# Reviewing a nanobody against the phospholipase A2 CoaTx-II

The starting design is a 122-residue nanobody that sits mainly on the C-terminal stretch of its target, the basic phospholipase A2 CoaTx-II. All structures and binding outcomes here are computed predictions, not measurements.

Target sequence: SLVELGKMILQETGKNAIPSYGFYGCNCGWGGRGKPKDATDRCCFVHKCCYKKLTDCDPKTDIYSYSWKNKTIICDVNNPCLKEMCECDKAVAICLRENLDTYNKKYRIYPKFLCKKPDTC

Starting design: EVQLLESGGGEVQPGGSLRLSCAASGFTFSSFMMSWYRQAPGKQREWVSTINLEGITFYAESVKGRFTISRDNAKNTLYLQMSSLRAEDTAVYYCAKLGDDWYGGSNEPDSWGQGTLVTVKP

This is the structural model for those sequences.
């Protein structure tokens, strides 16, 4: 669920997910997808594309367990859809951490109507 | 209930300056992004500038460097300082309140003022 995603983002980046990423660019947080503004935004674009592959679970509400061991996210859930969801969330949390060096405060609360249509997943 | 009242339009020579104001009421002004749009005769309304909740500004390429959007949350007022005006800036200028898009993913205008006419003499 969004709870696990937010926790993973905090664990990887040290930033609170909603203030830092809840409205970022064209793809992070609320709303659909758009043409990414930067690397951070592209992380979120890929993440939303990852969610589109989920067929039997709801990433907003369905809860899964994961482990935080040696500063590593481990998706050890048995359900196939929840495992895939966990891996989507792990990937974006790592991607956001890897791109903190180009995080741009100008995009933190971005007016979404300025976004161009996204490429296909 | 939402009211947006533009003022400050008029005639100006090329290269001149004008400051537009928009008095807002009927909503919590500081909680919404605000924009200026304009509509030249015979053309569709076009976006000019947006200011977000934190005062970060965004501009159409055609006005960047010449126009400055600002807001005064204590006075519930949006401003557009226009300088280096050109004939192609002649238009009716509209204040717009952007929607709260927590569910829809875009911040499209949901309320408009009546407009104020800016005429740049040829």
């Amino acid at each position: 669920s969004l709870v696990e995603l937010g926790k993973m983002i905090l664990q990887e980046t040290g930033k609170n997910a909603i203030p830092s990423y809840g409205f970022y660019g064209c793809n992070c947080g609320w709303g659909g997808r758009g043409k990414p503004k930067d690397a951070t935004d592209r992380c979120c674009f890929v993440h939303k594309c990852c969610y589109k592959k989920l067929t039997d679970c709801d990433p907003k509400t369905d809860i899964y367990s994961y482990s935080w061991k040696n500063k590593t996210i481990i998706c050890d859930v048995n359900n196939p859809c929840l495992k895939e969801m966990c891996e989507c969330d792990k990937a974006v949390a790592i991607c956001l951490r890897e791109n903190l060096d180009t995080y741009n405060k100008k995009y933190r609360i971005y007016p979404k109507f300025l976004c161009k249509k996204p490429d296909t997943c | 209930e939402v009211q947006l009242l533009e003022s400050g339009g008029g005639e100006v020579q090329p290269g001149g300056s004008l400051r537009l104001s928009c008095a807002a009421s009927g909503f919590t002004f500081s909680s919404f992004m605000m924009s200026w749009y304009r509509q030249a005769p015979g053309k569709q309304r076009e976006w000019v500038s947006t200011i977000n909740l934190e005062g970060i500004t965004f501009y159409a390429e055609s006005v960047k460097g010449r126009f400055t959007i600002s807001r005064d949350n204590a006075k519930n007022t949006l401003y557009l300082q226009m300088s280096s005006l050109r004939a192609e800036d002649t238009a009716v200028y509209y204040c717009a309140k952007l929607g709260d898009d927590w569910y829809g993913g875009s911040n499209e205008p949901d309320s408009w003022g009546q407009g104020t006419l800016v005429t740049v003499k040829p």

Numbering is sequential along each chain, with no antibody scheme. In the binder's CDR2, Phe58 lies against target Lys106, Tyr110, Pro111 and Leu114, while Thr50 and Ile56 meet target Pro111 and Lys106 respectively. Binder Asn52 hydrogen-bonds to the backbone of target Ile109, and binder Glu54 forms a salt bridge with target Arg108.

Met33 of CDR1 rests on target Ile109 and Pro111, and framework Trp47 covers target Phe113 and Leu114. From CDR3, Leu98 meets target Phe113, Trp102 reaches target Phe23, and Asn107 hydrogen-bonds to the backbone of target Lys112.

## Step 1: F58L

With F58L, the nanobody scores far below the starting design, which remains the working design. The phenyl ring spans target Lys106, Tyr110, Pro111 and Leu114, whereas the leucine variant cannot be placed reliably. Leucine is also hydrophobic, so the ring's size or flat face probably matters.

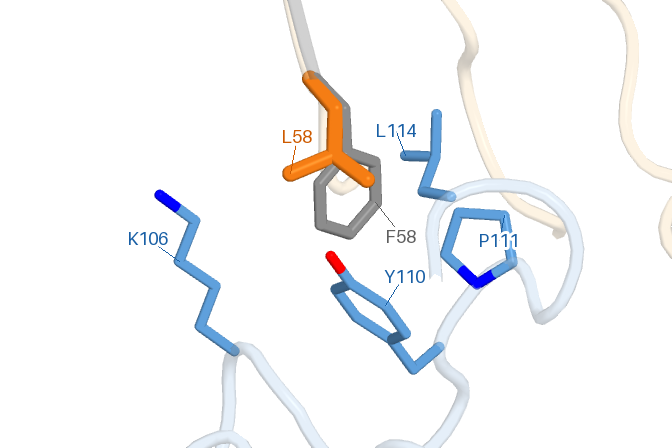
F58L overlaid on the earlier pose, with the old side chain gray, the new one orange, and target Lys106, Tyr110, Pro111 and Leu114 blue. Throughout, dashed lines are the polar contacts of just the one model drawn; some don't hold up in repeat predictions, and the text doesn't count them.

## Step 2: E54L and S106G

Together, E54L and S106G give a variant predicted to bind far worse, and neither stays. No dependable pose emerges. Leucine cannot reproduce the salt bridge from Glu54 to target Arg108, and glycine may loosen CDR3 where Ser106 grazes target Lys112 and Phe113. Either swap could be responsible.

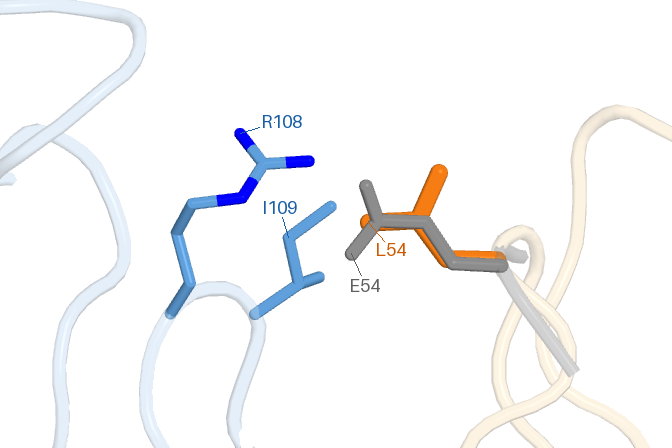
E54L overlaid on the earlier pose, beside target Arg108 and Ile109.

## Step 3: F58K

F58K scores far below the working design and is dropped. The variant's placement is uncertain. A flexible, positive side chain is probably a poor substitute for a ring lying on target Tyr110, Pro111 and Leu114, especially beside target Lys106.

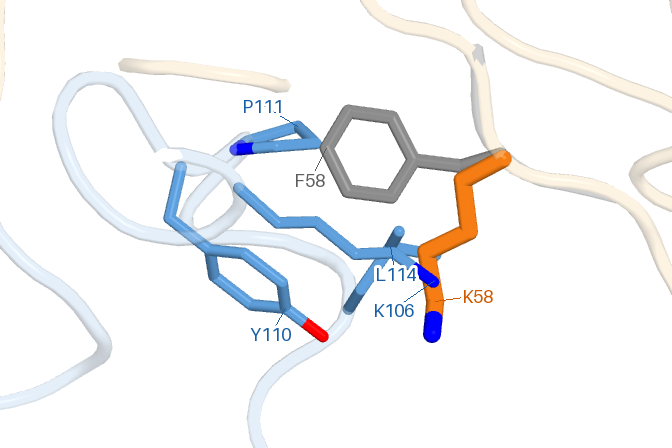
F58K on the earlier pose, with target Lys106, Tyr110, Pro111 and Leu114.

## Step 4: F58V

The F58V variant is predicted to bind much worse, so Phe58 stays. Again the model settles on no pose. Short, branched valine probably cannot cover the patch from target Lys106 to Leu114, and all three replacements point to a need for the broad aromatic face.

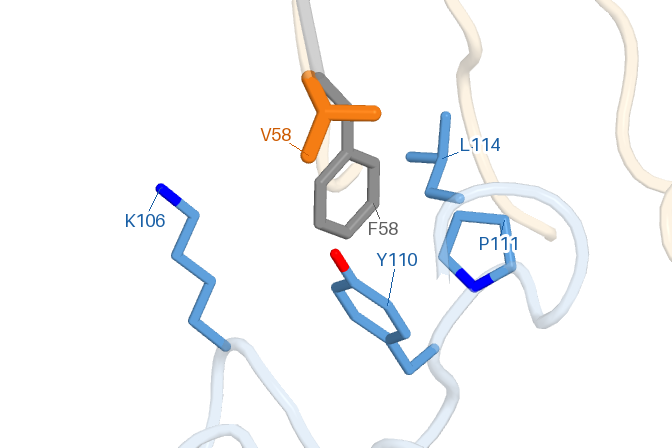
F58V on the earlier pose, with target Lys106, Tyr110, Pro111 and Leu114.

## Step 5: E108L

E108L, in CDR3, scores above the working design and is carried forward. Both glutamate and leucine only brush target Phe113, while elsewhere binder Tyr103 gains a hydrogen bond to target Lys60. Removing a charge beside an aromatic ring may help, though the local contacts do not explain the gain.

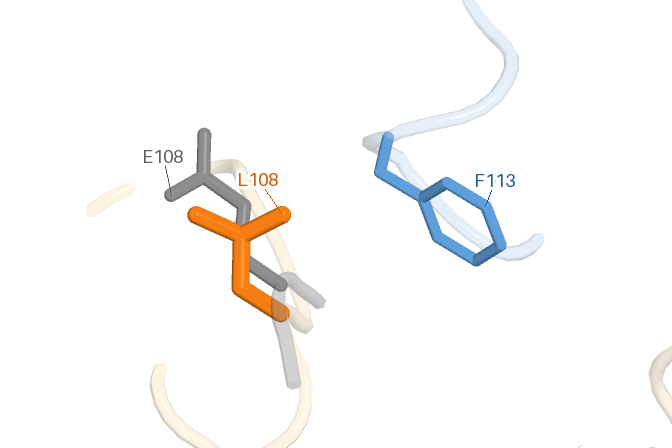
E108L beside target Phe113.

## Step 6: W102S and Y103E

The CDR3 pair W102S and Y103E scores about level with the working design and is not adopted. In that design, Trp102 lies against target Phe23, Ile109, Tyr110 and Lys112, and Tyr103 engages target Trp30 and Lys60. Serine merely grazes target Trp30 and glutamate makes no lasting contact, though binder Met33 regains its contact with target Ile109. The two rings apparently contribute less than their contacts suggest.

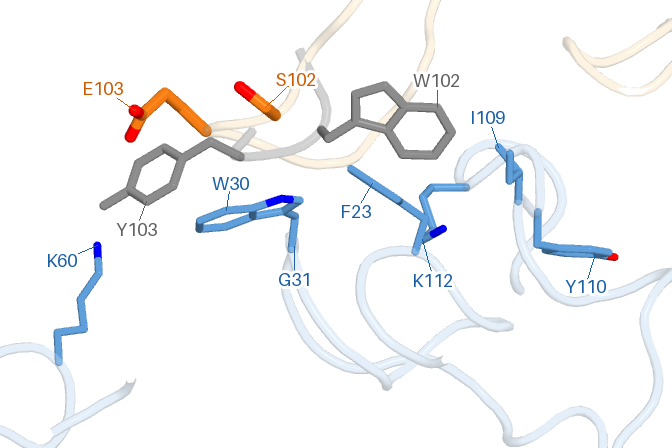
W102S and Y103E among target residues including Phe23, Trp30, Lys60 and Lys112.

## Step 7: M33V

Predicted binding is far worse with M33V, and the working design stands. The CDR1 methionine rests on target Pro111, while the valine variant has no reliable placement. Methionine's length and flexibility may be what let it reach the proline ring.

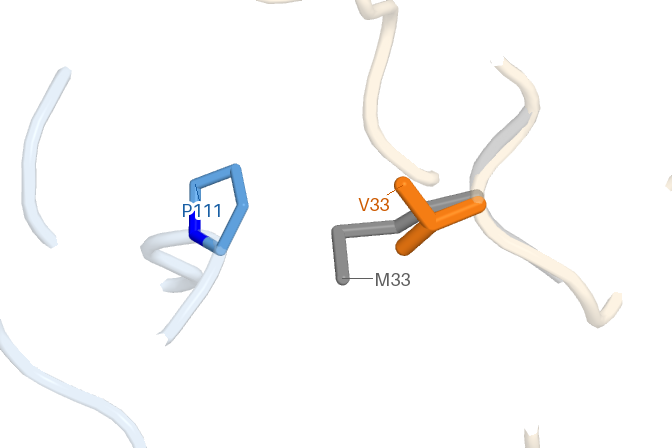
M33V overlaid on the earlier pose, near target Pro111.

## Step 8: I56V and W102K

Combining I56V with W102K gives a nanobody predicted to bind better, and both swaps enter the working design. Valine keeps isoleucine's contact with target Lys106. Lysine trades tryptophan's broad packing for a light touch on target Trp30. Binder Tyr103 loses target Trp30 and Lys60, while binder Met33 picks up target Ile109. These mostly lost contacts do not explain the gain, and neither swap can be credited alone.

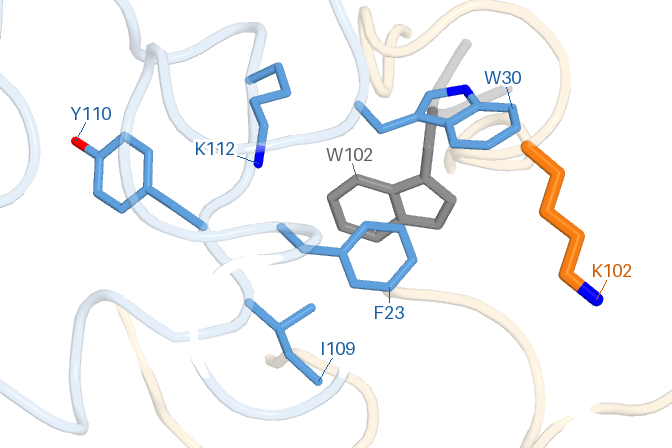
W102K with target Phe23, Trp30, Ile109, Tyr110 and Lys112.

## Step 9: S35Y

S35Y, in CDR1, scores far below the working design and is set aside. Serine has no stable contact with the target, and tyrosine reaches target Phe113. However, binder Ser106 and Asn107 lose their hydrogen bonds to the backbone of target Phe113 and Lys112. The bulky ring probably displaces this pairing, costing more than it adds.

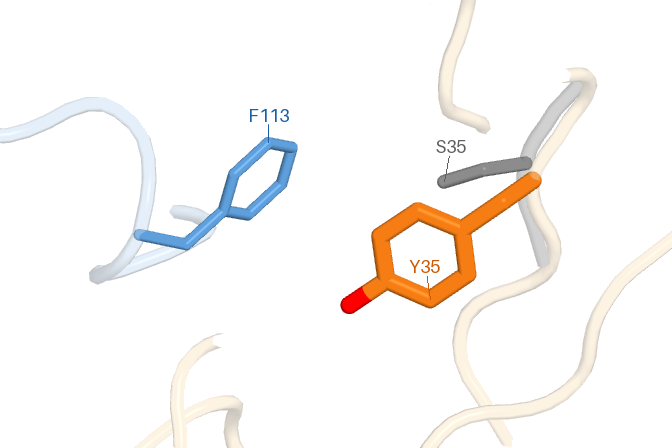
S35Y beside target Phe113.

## Step 10: N52V and Y103Q

The variant carrying N52V and Y103Q is predicted to bind far worse and goes no further. Its pose is unresolved. Valine lacks the amide with which Asn52 bonds to the backbone of target Ile109, whereas Tyr103 only skims target Trp30. The lost bond is the likelier cause, although the swaps are not separated.

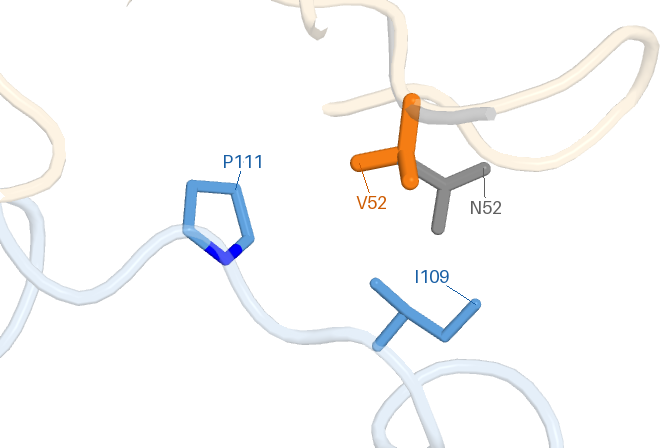
N52V on the earlier pose, near target Ile109 and Pro111.

## Step 11: D101I

D101I scores above the working design and becomes part of it. At this CDR3 position, aspartate hardly reaches target Trp30, but isoleucine nestles against target Phe23, Trp30, Gly31 and Lys112. A hydrophobic side chain plausibly suits this aromatic patch better than a carboxylate, which is costly to remove from water.

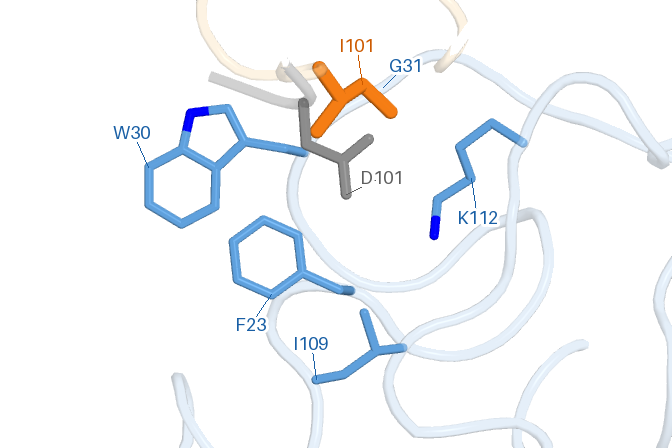
D101I with target Phe23, Trp30, Gly31, Ile109 and Lys112.

## Step 12: K102W

Restoring tryptophan through K102W leaves predicted binding essentially unchanged, so the working design keeps Lys102. Lysine now rests on target Trp30, and tryptophan adds target Phe23. Meanwhile, binder Ile101 loses target Trp30 and Lys112, and binder Met33 loses target Ile109. The neighbouring CDR3 side chains may compete for the same surface.

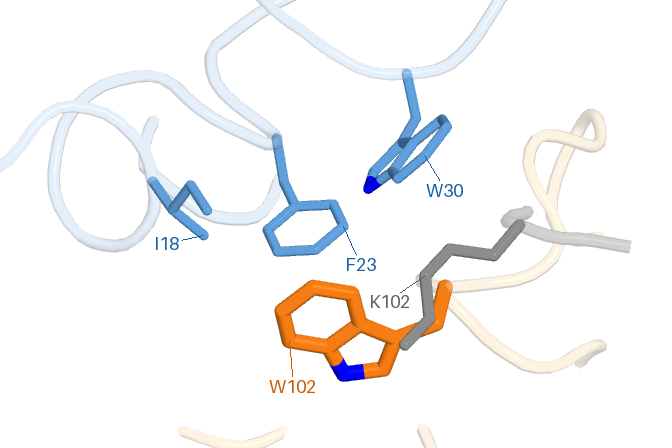
K102W with target Ile18, Phe23 and Trp30.

## Step 13: V56L and N107R

With V56L and N107R, the variant scores far below the working design, and both swaps are discarded. Beforehand, Val56 touches target Lys106 and Asn107 bonds to the backbone of target Lys112; afterwards, no pose is trustworthy. Arginine may be too long to keep that bond, but leucine's different shape could also contribute.

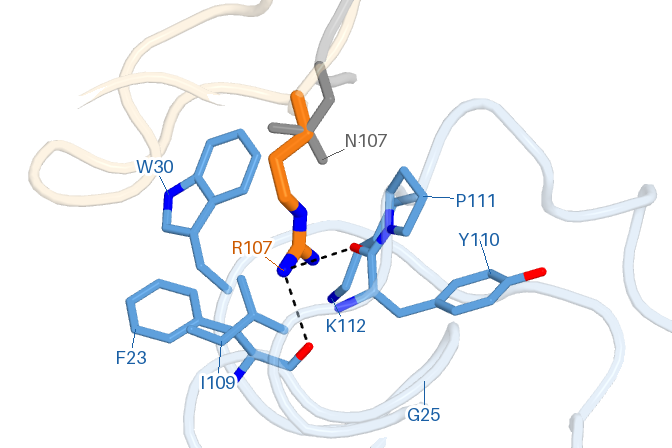
N107R among target residues including Phe23, Trp30, Pro111 and Lys112.

## Step 14: S106D

S106D is predicted to bind about as well as the working design and is not retained. Aspartate preserves serine's main-chain hydrogen bond with target Phe113, which needs no particular side chain, and adds packing there. Losses may offset this, as binder Met33 leaves target Ile109 and binder Ile101 leaves target Trp30 and Lys112.

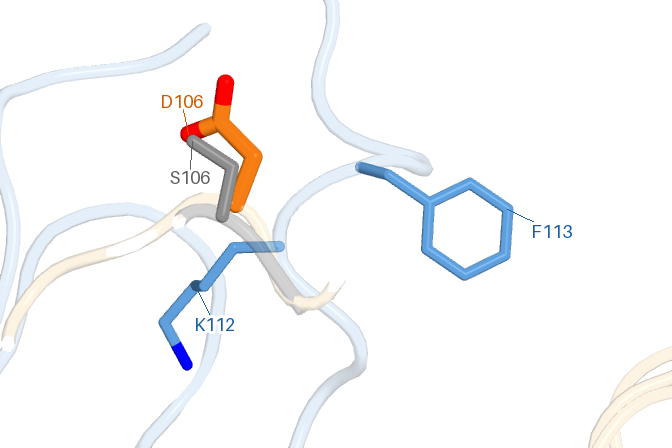
S106D beside target Lys112 and Phe113.

## Step 15: Y103K and S106R

Y103K with S106R scores above the working design, and both are kept. Neither tyrosine nor lysine at binder position 103 holds a steady target contact. Arginine retains the main-chain bond with target Phe113, lies along target Lys112, and adds hydrogen bonds to the backbone of target Gly31 and Lys112. Its reach and hydrogen-bond donors offer a plausible explanation, though its effect is not isolated.

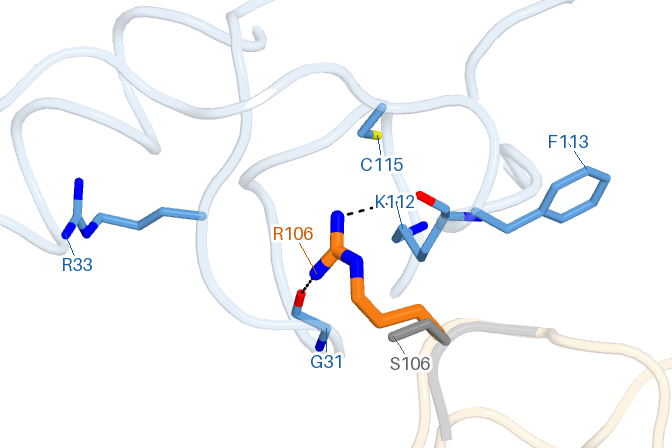
S106R with target Gly31, Arg33, Lys112, Phe113 and Cys115.

## Step 16: N52Y and K102I

Predicted binding becomes far worse with N52Y and K102I, leaving the working design unchanged. Asn52 both touches and hydrogen-bonds to target Ile109, and Lys102 lies on target Phe23 and Trp30, but the variant finds no convincing pose. Tyrosine may be too large for the asparagine's place, although K102I could share the blame.

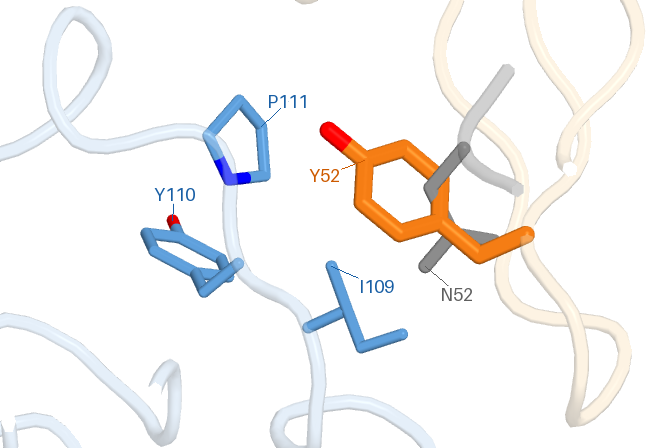
N52Y on the earlier pose, with target Ile109, Tyr110 and Pro111.

## The resulting design

The best design is the one from step 15, carrying I56V, D101I, W102K, Y103K, S106R and E108L. It scores far above the start, and its interface is predicted with confidence.

Final sequence: EVQLLESGGGEVQPGGSLRLSCAASGFTFSSFMMSWYRQAPGKQREWVSTINLEGVTFYAESVKGRFTISRDNAKNTLYLQMSSLRAEDTAVYYCAKLGDIKKGGRNLPDSWGQGTLVTVKP

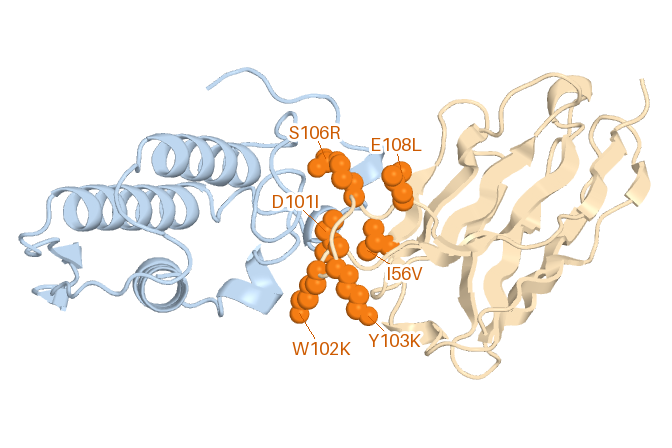
The whole final complex, with the target pale blue, the binder pale orange, and side chains that differ from the start as orange spheres.

## What this target wants

The predictions favor hydrophobic cover over target residues 109 to 114, supplied by binder Met33, Trp47, Leu53, Phe58, Leu98 and Leu108. The clearest preferences are an aromatic ring at binder position 58 and a long side chain at 33. Hydrophobic Ile101 extends the interface onto target Phe23 and Trp30.

They also favor polar groups that reach the target's backbone, namely binder Asn52, Arg106 and Asn107, along with an acidic Glu54 facing target Arg108. Support for these comes from contacts and paired swaps, so it is less direct. Although the target is basic, added negative charge brings no predicted gain at the positions tried, and binder positions 102 and 103 accept varied side chains, including lysine.

The changes to avoid are non-aromatic replacements for binder Phe58, a short branched residue at 33, bulk at 35, and swaps that sacrifice hydrogen bonds to the target's backbone.